The target was ScpB from Clostridia, a subunit of the SMC-Scp complex that helps organize bacterial chromosomes. The site spanned helices, strands and loops, mixing hydrophobic patches with charged side chains.

Target sequence: MTINSWAVIECILFMSSEPVALETLTKISGFDREEVLAALEDLRSVYREKGHSIDVVKVGKGWQICIRPEFSSYAEKLYPVKQKRLSHAALETLSIIAYRQPITRAEIEKIRGVKTDKVIQTLLERGLIAEVGRRKGPGRPLLYGTTAKFLLEFNLKDLSELPPPETFFKKNTDNT

The binder was a nanobody, starting from this sequence: EVQLVESGGGLVQAGGSLRLSCVASGIKLQDELNAWYRQPPGNERDWVATITVVPTFYADSVKGRFTVSRDNAKNTLYLQMNSLEPEDTATYYCWDYFYDIWGQGTLVTVSS

A model of the two together, with the target as the first chain:
């Protein structure tokens, strides 16, 4: 039969409400690891070449189909209430990462004066930050940095366009 | 086949330079997060440098001496290593964040 392997992966990702790990993709598709990775890349190429409104993003250890940030205004019109907004704590943490990256959780906590585990997890799950390295030394703590999705979602061409932190995140604050 | 293949390692004297290459097959490196790590003999793997869409990041020990770059047309990640020191001796690995895959490594030996 002529079912493309990338279409099988697309089907699984499309039907899932959550990011899908490699192990799950191999189990459901019947493809081995190499076949899944190749299919993921083929799928991304299809989306890229035609300028689709969706793309595959990495979230934690899995992948998910998401609307490209430049199409978010259409999604907002269809579903005015959605989880596009971040809490004040999440926006403050994201701002610290954007201006201070690469930065560890401990360094963020020193600046904020509070624990940030949950907020960092939320930012990772949203694909706005990624683990960009590790600091040498005891514990080898993870370093965080912003992603391409962060730039697109905040309509930035590069980090030099970042305004003062209070201006940049002002209208997304929900007073938490 | 999806893979990353490093090359350009070798023996170099302290103060010298090397350029490492990492060629990707079966995936595209453009617009993604890629990194270099290194494993000194008998030690754990250490982060060296990361390239994203916009910012690049460097470990403190290599900042100012190493430059990470990417050539999208050649689907190749580079690490330009200048002012090499014996402490830079290691097997160097490239890594792709999106697919979480590693190359097999290329050995760099810096003699004093």
């Amino acid at each position: 039969m002529t079912i493309n392997s990338w279409a099988v992966i697309e089907c699984i990702l499309f039907m899932s409400s959550e990011p899908v790990a490699l192990e799950t993709l191999t189990k459901i598709s019947g493809f081995d690891r190499e076949e899944v990775l190749a299919a993921l890349e083929d799928l991304r190429s299809v989306y890229r070449e035609k300028g689709h409104s969706i793309d595959v993003v990495k979230v934690g250890k899995g992948w998910q189909i998401c609307i490209r940030p430049e199409f978010s205004s259409y999604a907002e019109k269809l579903y005015p209430v959605k989880q596009k907004r971040l809490s004040h704590a999440a926006l403050e943490t994201l701002s610290i990462i954007a201006y201070r990256q690469p930065i560890t959780r401990a360094e963020i906590e020193k600046i904020r004066g509070v624990k940030t585990d949950k907020v960092i997890q939320t930012l990772l799950e949203r694909g706005l930050i990624a683990e960009v390295g590790r600091r040498k030394g005891p514990g080898r703590p993870l370093l965080y940095g912003t992603t391409a999705k962060f730039l697109l979602e905040f309509n930035l061409k590069d980090l030099s366009e970042l305004p003062p932190p209070e201006t940049f995140f002002k209208k997304n604050t929900d007073n938490t | 086949e999806v893979q990353l293949v490093e090359s350009g390692g070798g023996l170099v004297q302290a103060g010298g330079s090397l350029r490492l290459s990492c060629v990707a097959s079966g995936i595209k490196l453009q617009d993604e997060l890629n990194a270099w790590y290194r494993q000194p003999p008998g030690n754990e793997r250490d982060w060296v440098a990361t390239i994203t869409v916009v910012p690049t990041f460097y470990a403190d020990s290599v900042k100012g001496r190493f430059t990470v770059s990417r050539d999208n047309a050649k689907n190749t990640l580079y690490l330009q290593m200048n002012s090499l020191e014996p402490e830079d001796t290691a097997t160097y690995y490239c890594w792709d964040y999106f697919y979480d895959i590693w190359g097999q490594g290329t050995l760099v030996t810096v003699s004093s």

Residues are numbered sequentially along each chain, not by an antibody scheme, and every mutation was made in the binder. All structures and binding outcomes here came from computation, and none was measured. Each candidate was built from, and compared with, the best design so far, called the working design.

The first candidate changed lysine 28 to threonine and aspartate 31 to glycine, both in CDR1. Lys28 made a backbone hydrogen bond to target Glu41, while Asp31 had no steady contact. The pair was predicted to be harmless but no gain, and was set aside. Thr28 kept the bond, which probably did not depend on the lysine side chain.

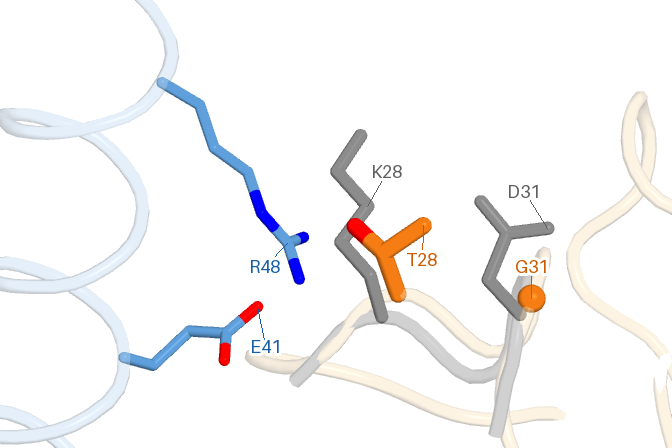
Lysine 28 to threonine and aspartate 31 to glycine, with target Glu41 and Arg48; old side chains are gray, new ones orange and target residues blue. Each close-up shows one of several predicted models, with close polar atoms joined by dashes; the discussion ignores those that don't recur across predictions.

In CDR3, tyrosine 99 was changed to phenylalanine. The tyrosine lay against target Leu37, Leu40 and Glu41, and hydrogen-bonded to Glu41. This mutation was expected to hurt. Phe99 touched target Leu37, Glu41 and Arg44 but lost Leu40 and the hydrogen bonds, suggesting that the ring sat less well without its hydroxyl.

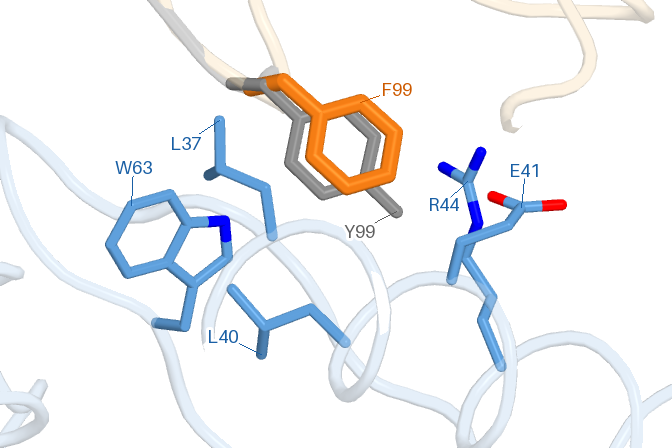
Tyrosine 99 to phenylalanine, with target Leu37, Leu40, Glu41 and Arg44.

Next came asparagine 34 to valine, at a CDR1 position with no steady target contact. The candidate was expected to be a weaker binder. Valine made no steady contact either, but binder Glu32 now lay near the like charge of target Glu41, so the cost may have been indirect.

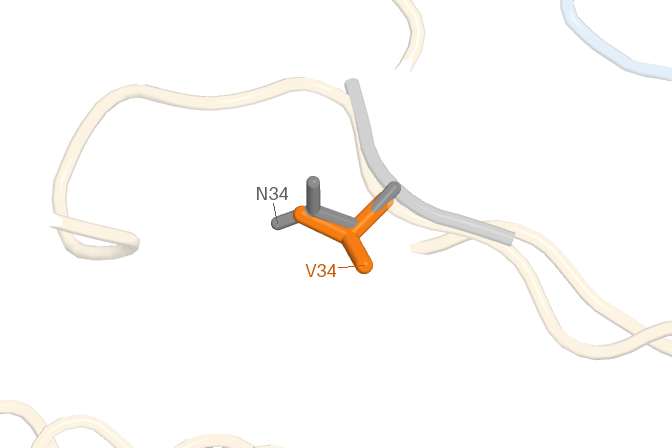
Asparagine 34 to valine, with no target residue close enough to draw.

Phenylalanine 98 to asparagine altered a CDR3 residue nestled against target Arg44, Val56, Val57, Lys58 and Trp63, with backbone hydrogen bonds to Lys58 and Trp63. It was predicted to be very harmful. No reliable pose emerged, plausibly because a small polar group could not fill that largely hydrophobic pocket.

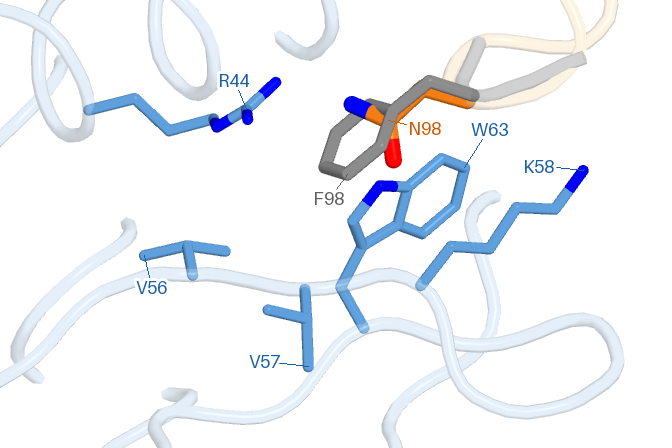
Phenylalanine 98 to asparagine, with target Arg44, Val56, Val57, Lys58 and Trp63.

Lysine 28 to threonine returned alongside leucine 33 to isoleucine. Lys28 bonded to target Glu41 through the backbone, and Leu33 grazed target Ala130, Glu131 and Val132. Predicted binding was about unchanged, and the working design stayed. The backbone bond survived and Ile33 brushed only Ala130, so little seemed to rest on those light contacts.

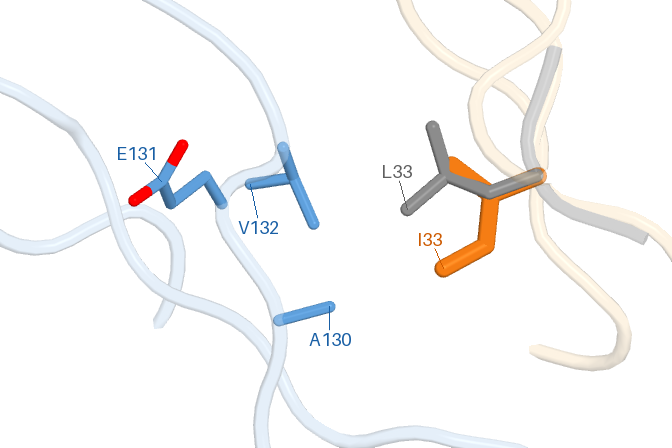
Leucine 33 to isoleucine, with target Ala130, Glu131 and Val132.

Another candidate combined phenylalanine 98 to tryptophan with tyrosine 99 to phenylalanine, replacing the rings beside target Trp63 and Leu37, respectively. It was expected to be a much weaker binder, and it had no trustworthy pose. Phe99 alone had cost less, so the larger tryptophan probably added harm by fitting the pocket poorly.

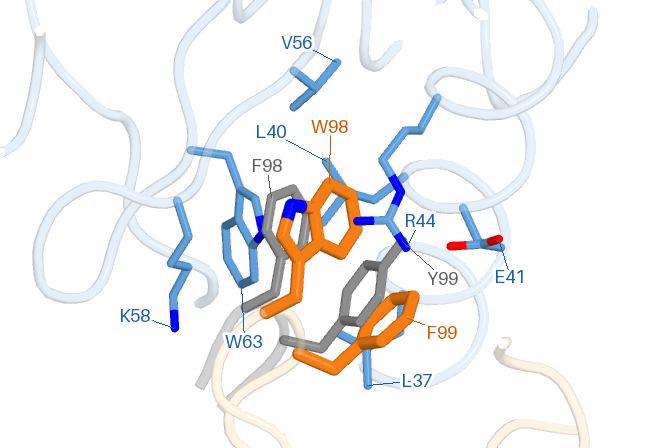
Phenylalanine 98 to tryptophan and tyrosine 99 to phenylalanine, with target Leu37, Leu40, Arg44 and Trp63.

Aspartate 100 to arginine reversed a CDR3 charge at the fringe of target Arg33, Lys58 and Lys61. This was expected to hurt badly. The complex could not be modelled with confidence, and repulsion from those positive neighbors was a likely cause.

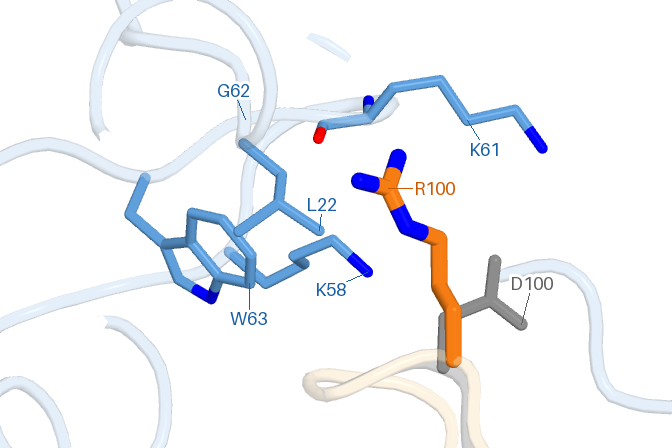
Aspartate 100 to arginine, laid onto the earlier design's pose, with target Lys58, Lys61 and Trp63.

In CDR2, phenylalanine 57 rested on target Gln101, Pro102 and Val132, and was changed to leucine. The mutation was predicted to be neutral and was not kept. Leucine reached the same residues and binder Trp47 picked up target Pro102, so an aromatic ring appeared unnecessary here.

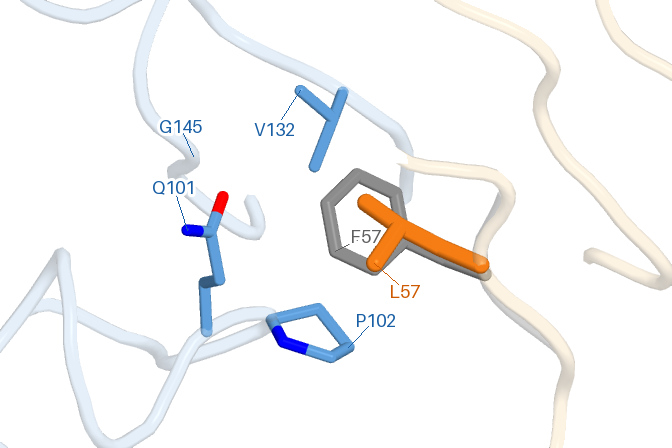
Phenylalanine 57 to leucine, with target Gln101, Pro102 and Val132.

Phenylalanine 98 to isoleucine revisited the pocket around target Val56, Val57 and Trp63. The change was predicted to be severely harmful. Ile98 retained the backbone hydrogen bond to Trp63 but none of the packing, suggesting that the pocket needed the ring's shape as well as its hydrophobicity.

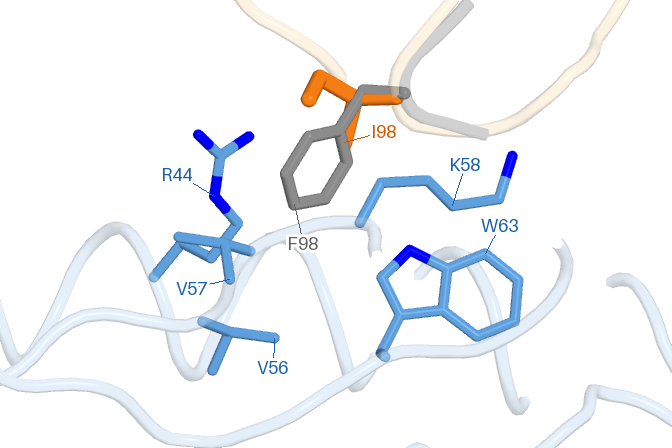
Phenylalanine 98 to isoleucine, with target Arg44, Val56, Val57 and Trp63.

Phenylalanine 57 to tyrosine, by target Pro102, was paired with tyrosine 99 to glutamate, by target Leu37, Leu40 and Glu41. Together they were expected to hurt greatly, and no dependable pose was found. A negative charge beside the leucines and Glu41 was a plausible cause, though neither mutation was tested alone.

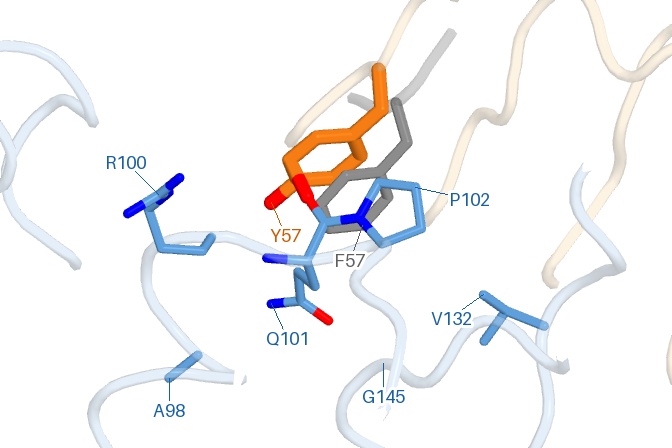
Phenylalanine 57 to tyrosine, with target Gln101, Pro102 and Val132.

Valine 54 to alanine and phenylalanine 57 to glycine trimmed CDR2. Val54 touched target Leu151 and Asp158, and Phe57 covered target Gln101, Pro102 and Val132. The pair was predicted to be harmless, without improving on the working design. Ala54 only skimmed target Leu159, and Gly57 only Pro102. Binder Trp47 and Val53 reached Pro102 and Asp158, respectively, and may have compensated.

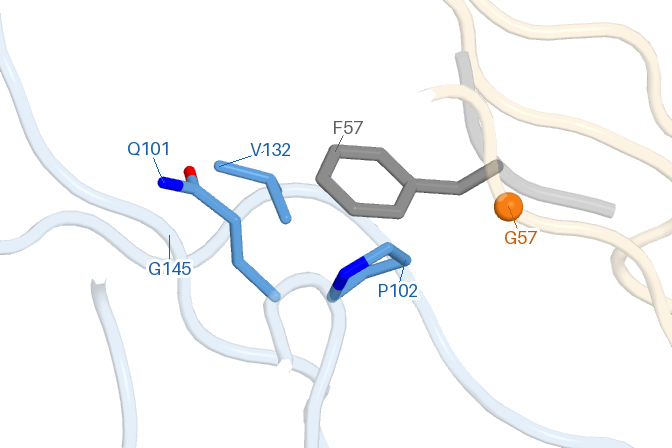
Phenylalanine 57 to glycine, with target Gln101, Pro102 and Val132.

Threonine 50 to histidine was tried with tyrosine 99 to asparagine. Thr50, in CDR2, lay on target Val132 and hydrogen-bonded to its backbone, while Tyr99 covered target Leu37, Leu40 and Glu41. A far weaker binder was expected, with no credible pose. Histidine might have crowded Val132 and asparagine left the leucines bare, but the effects could not be separated.

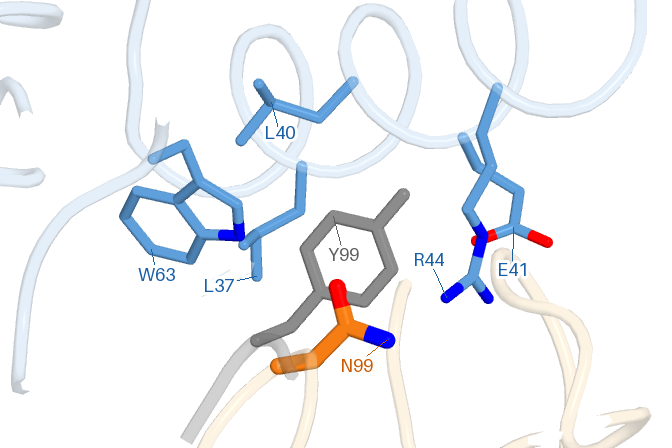
Tyrosine 99 to asparagine, with target Leu37, Leu40 and Glu41.

Tyrosine 99 to asparagine was then paired with valine 54 to serine, replacing the residues beside target Leu40 and Leu151, respectively. This was predicted to be harmful. Asn99 hydrogen-bonded to target Glu41 but left both nearby leucines, while Ser54 touched only target Asp158. Lost hydrophobic packing probably mattered. The milder loss also hinted that His50 had added harm in the previous candidate.

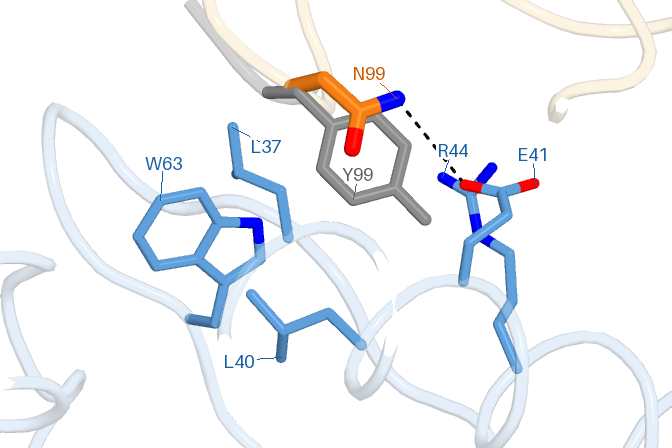
Tyrosine 99 to asparagine, with target Leu37, Leu40, Glu41 and Arg44.

Glutamate 32 to tyrosine came with phenylalanine 98 to tyrosine. Glu32, in CDR1, formed a salt bridge with target Arg44, which also flanked Phe98. The combination was expected to hurt a great deal and gave no convincing pose. Losing the bridge, forcing a hydroxyl into the pocket, or both could have been responsible.

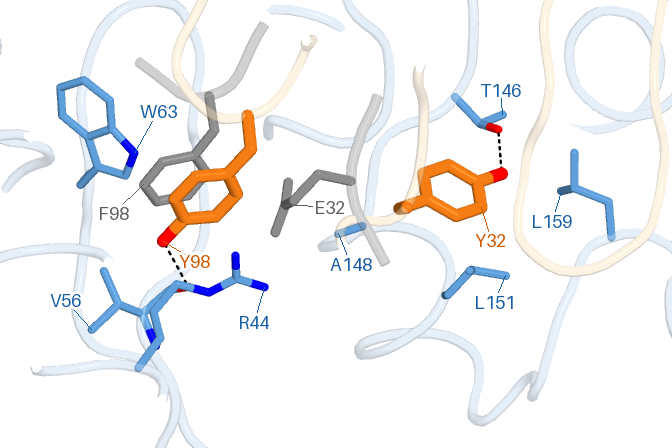
Phenylalanine 98 to tyrosine and glutamate 32 to tyrosine, with target residues including Arg44, Val56 and Trp63.

Isoleucine 27 to serine and isoleucine 101 to glutamate followed. Ile27, in CDR1, leaned on target Glu41, and Ile101, in CDR3, grazed target Arg33 and Leu37. The candidate was expected to bind more weakly. Ser27 still touched Glu41, and Glu101 gained a salt bridge to Arg33. However, binder Tyr99 lost target Leu40 and binder Phe98 lost its backbone bond to target Lys58, so a shift in CDR3 may have outweighed the bridge.

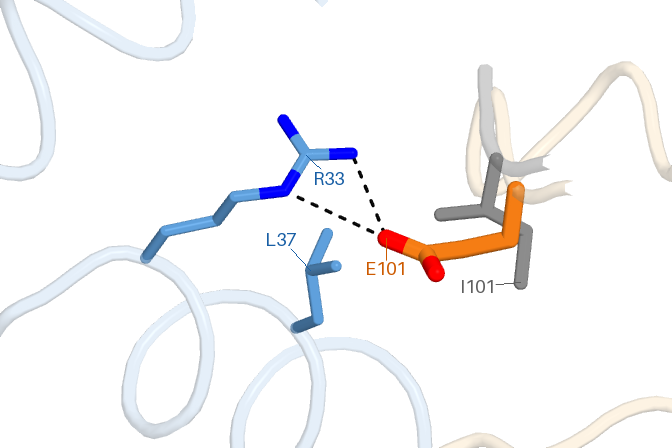
Isoleucine 101 to glutamate, with target Arg33 and Leu37.

Tyrosine 99 to leucine replaced the ring that lay on target Leu37 and Leu40 and hydrogen-bonded to Glu41. It was predicted to be helpful, and this candidate became the working design. Leu99 gave up Glu41 but held both leucines, and binder Phe98 gained Leu40 while losing target Lys58. A branched aliphatic side chain apparently fitted this helix face better than either ring, even without hydrogen bonds.

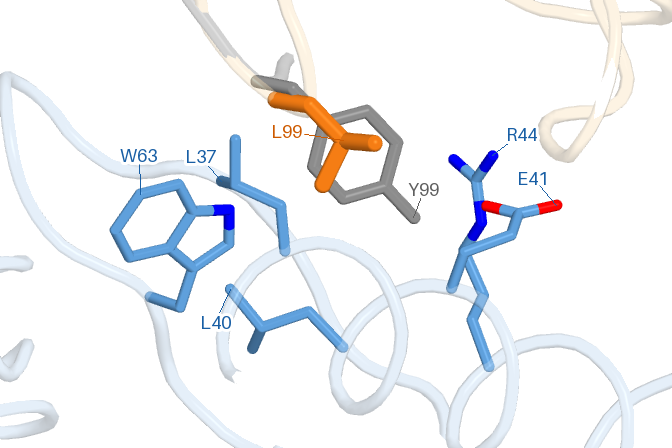
Tyrosine 99 to leucine, with target Leu37, Leu40 and Glu41.

With Leu99 in place, glutamate 32 to aspartate was combined with tyrosine 97 to glutamine. Glu32 now formed salt bridges with target Arg44 and Arg48, and Tyr97, in CDR3, lay on target Lys58 with a backbone hydrogen bond to it. The pair was expected to help, and both were carried forward. Asp32 bridged only Arg44, and Gln97 kept the packing without the bond. Binder Asp100 gained a salt bridge to Lys58, and binder Phe57 reached target Gly145. The new bridge may have explained the gain, but neither mutation could be credited alone.

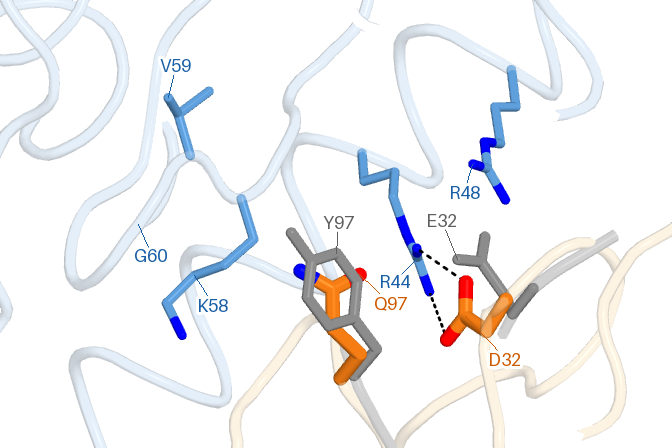
Tyrosine 97 to glutamine and glutamate 32 to aspartate, with target Arg44, Arg48 and Lys58.

Leucine 99 to tyrosine restored the original residue where leucine had covered target Leu37 and Leu40. This candidate was expected to be a weaker binder and was dropped. Tyr99 hydrogen-bonded to target Glu41 and Arg44 but missed Leu40, again suggesting that hydrophobic fit counted for more here than polar bonds.

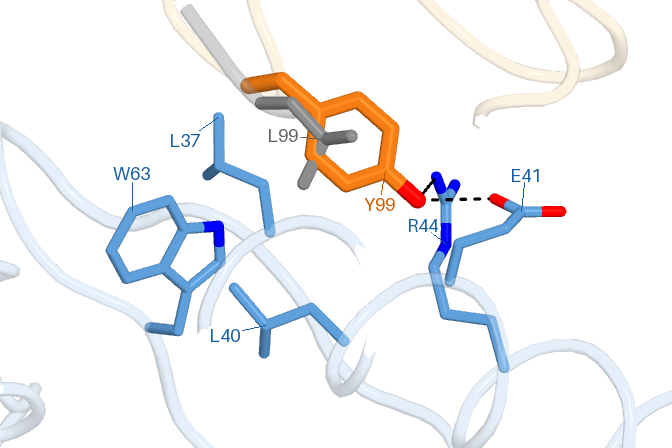
Leucine 99 to tyrosine, with target Leu37, Leu40, Glu41 and Arg44.

The best design overall carried Asp32, Gln97 and Leu99. It had a confidently modelled interface and was expected to be a much stronger binder than the start.

Final sequence: EVQLVESGGGLVQAGGSLRLSCVASGIKLQDDLNAWYRQPPGNERDWVATITVVPTFYADSVKGRFTVSRDNAKNTLYLQMNSLEPEDTATYYCWDQFLDIWGQGTLVTVSS

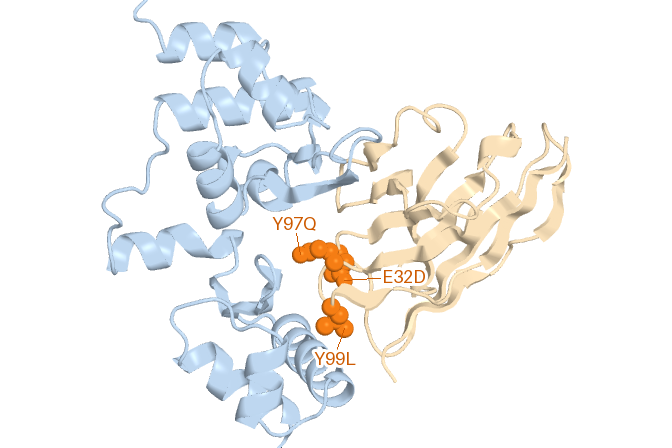
The whole final complex, with the target pale blue, the binder pale orange and side chains that differ from the start as orange spheres.

The predictions favored an interface built around CDR3: phenylalanine at binder position 98, in the pocket of target Leu40, Arg44, Val56, Val57 and Trp63, and leucine at 99, against target Leu37 and Leu40. Around that core they favored acidic residues, with Asp100 facing target Lys58 and Asp32, introduced together with Gln97, facing target Arg44.

Binder Trp47 and Thr50 held the target strand at Val132, while framework Glu44, Asp46 and Asp60 met the basic target loop of Arg135, Lys136 and Arg140. None of these binder positions was tested alone. Positions 28, 31, 33, 54 and 57 tolerated some changes. The predictions argued against replacing Phe98, putting a ring or polar side chain at 99, placing a positive charge at 100, or swapping Asn34 for valine, even though it made no steady contact.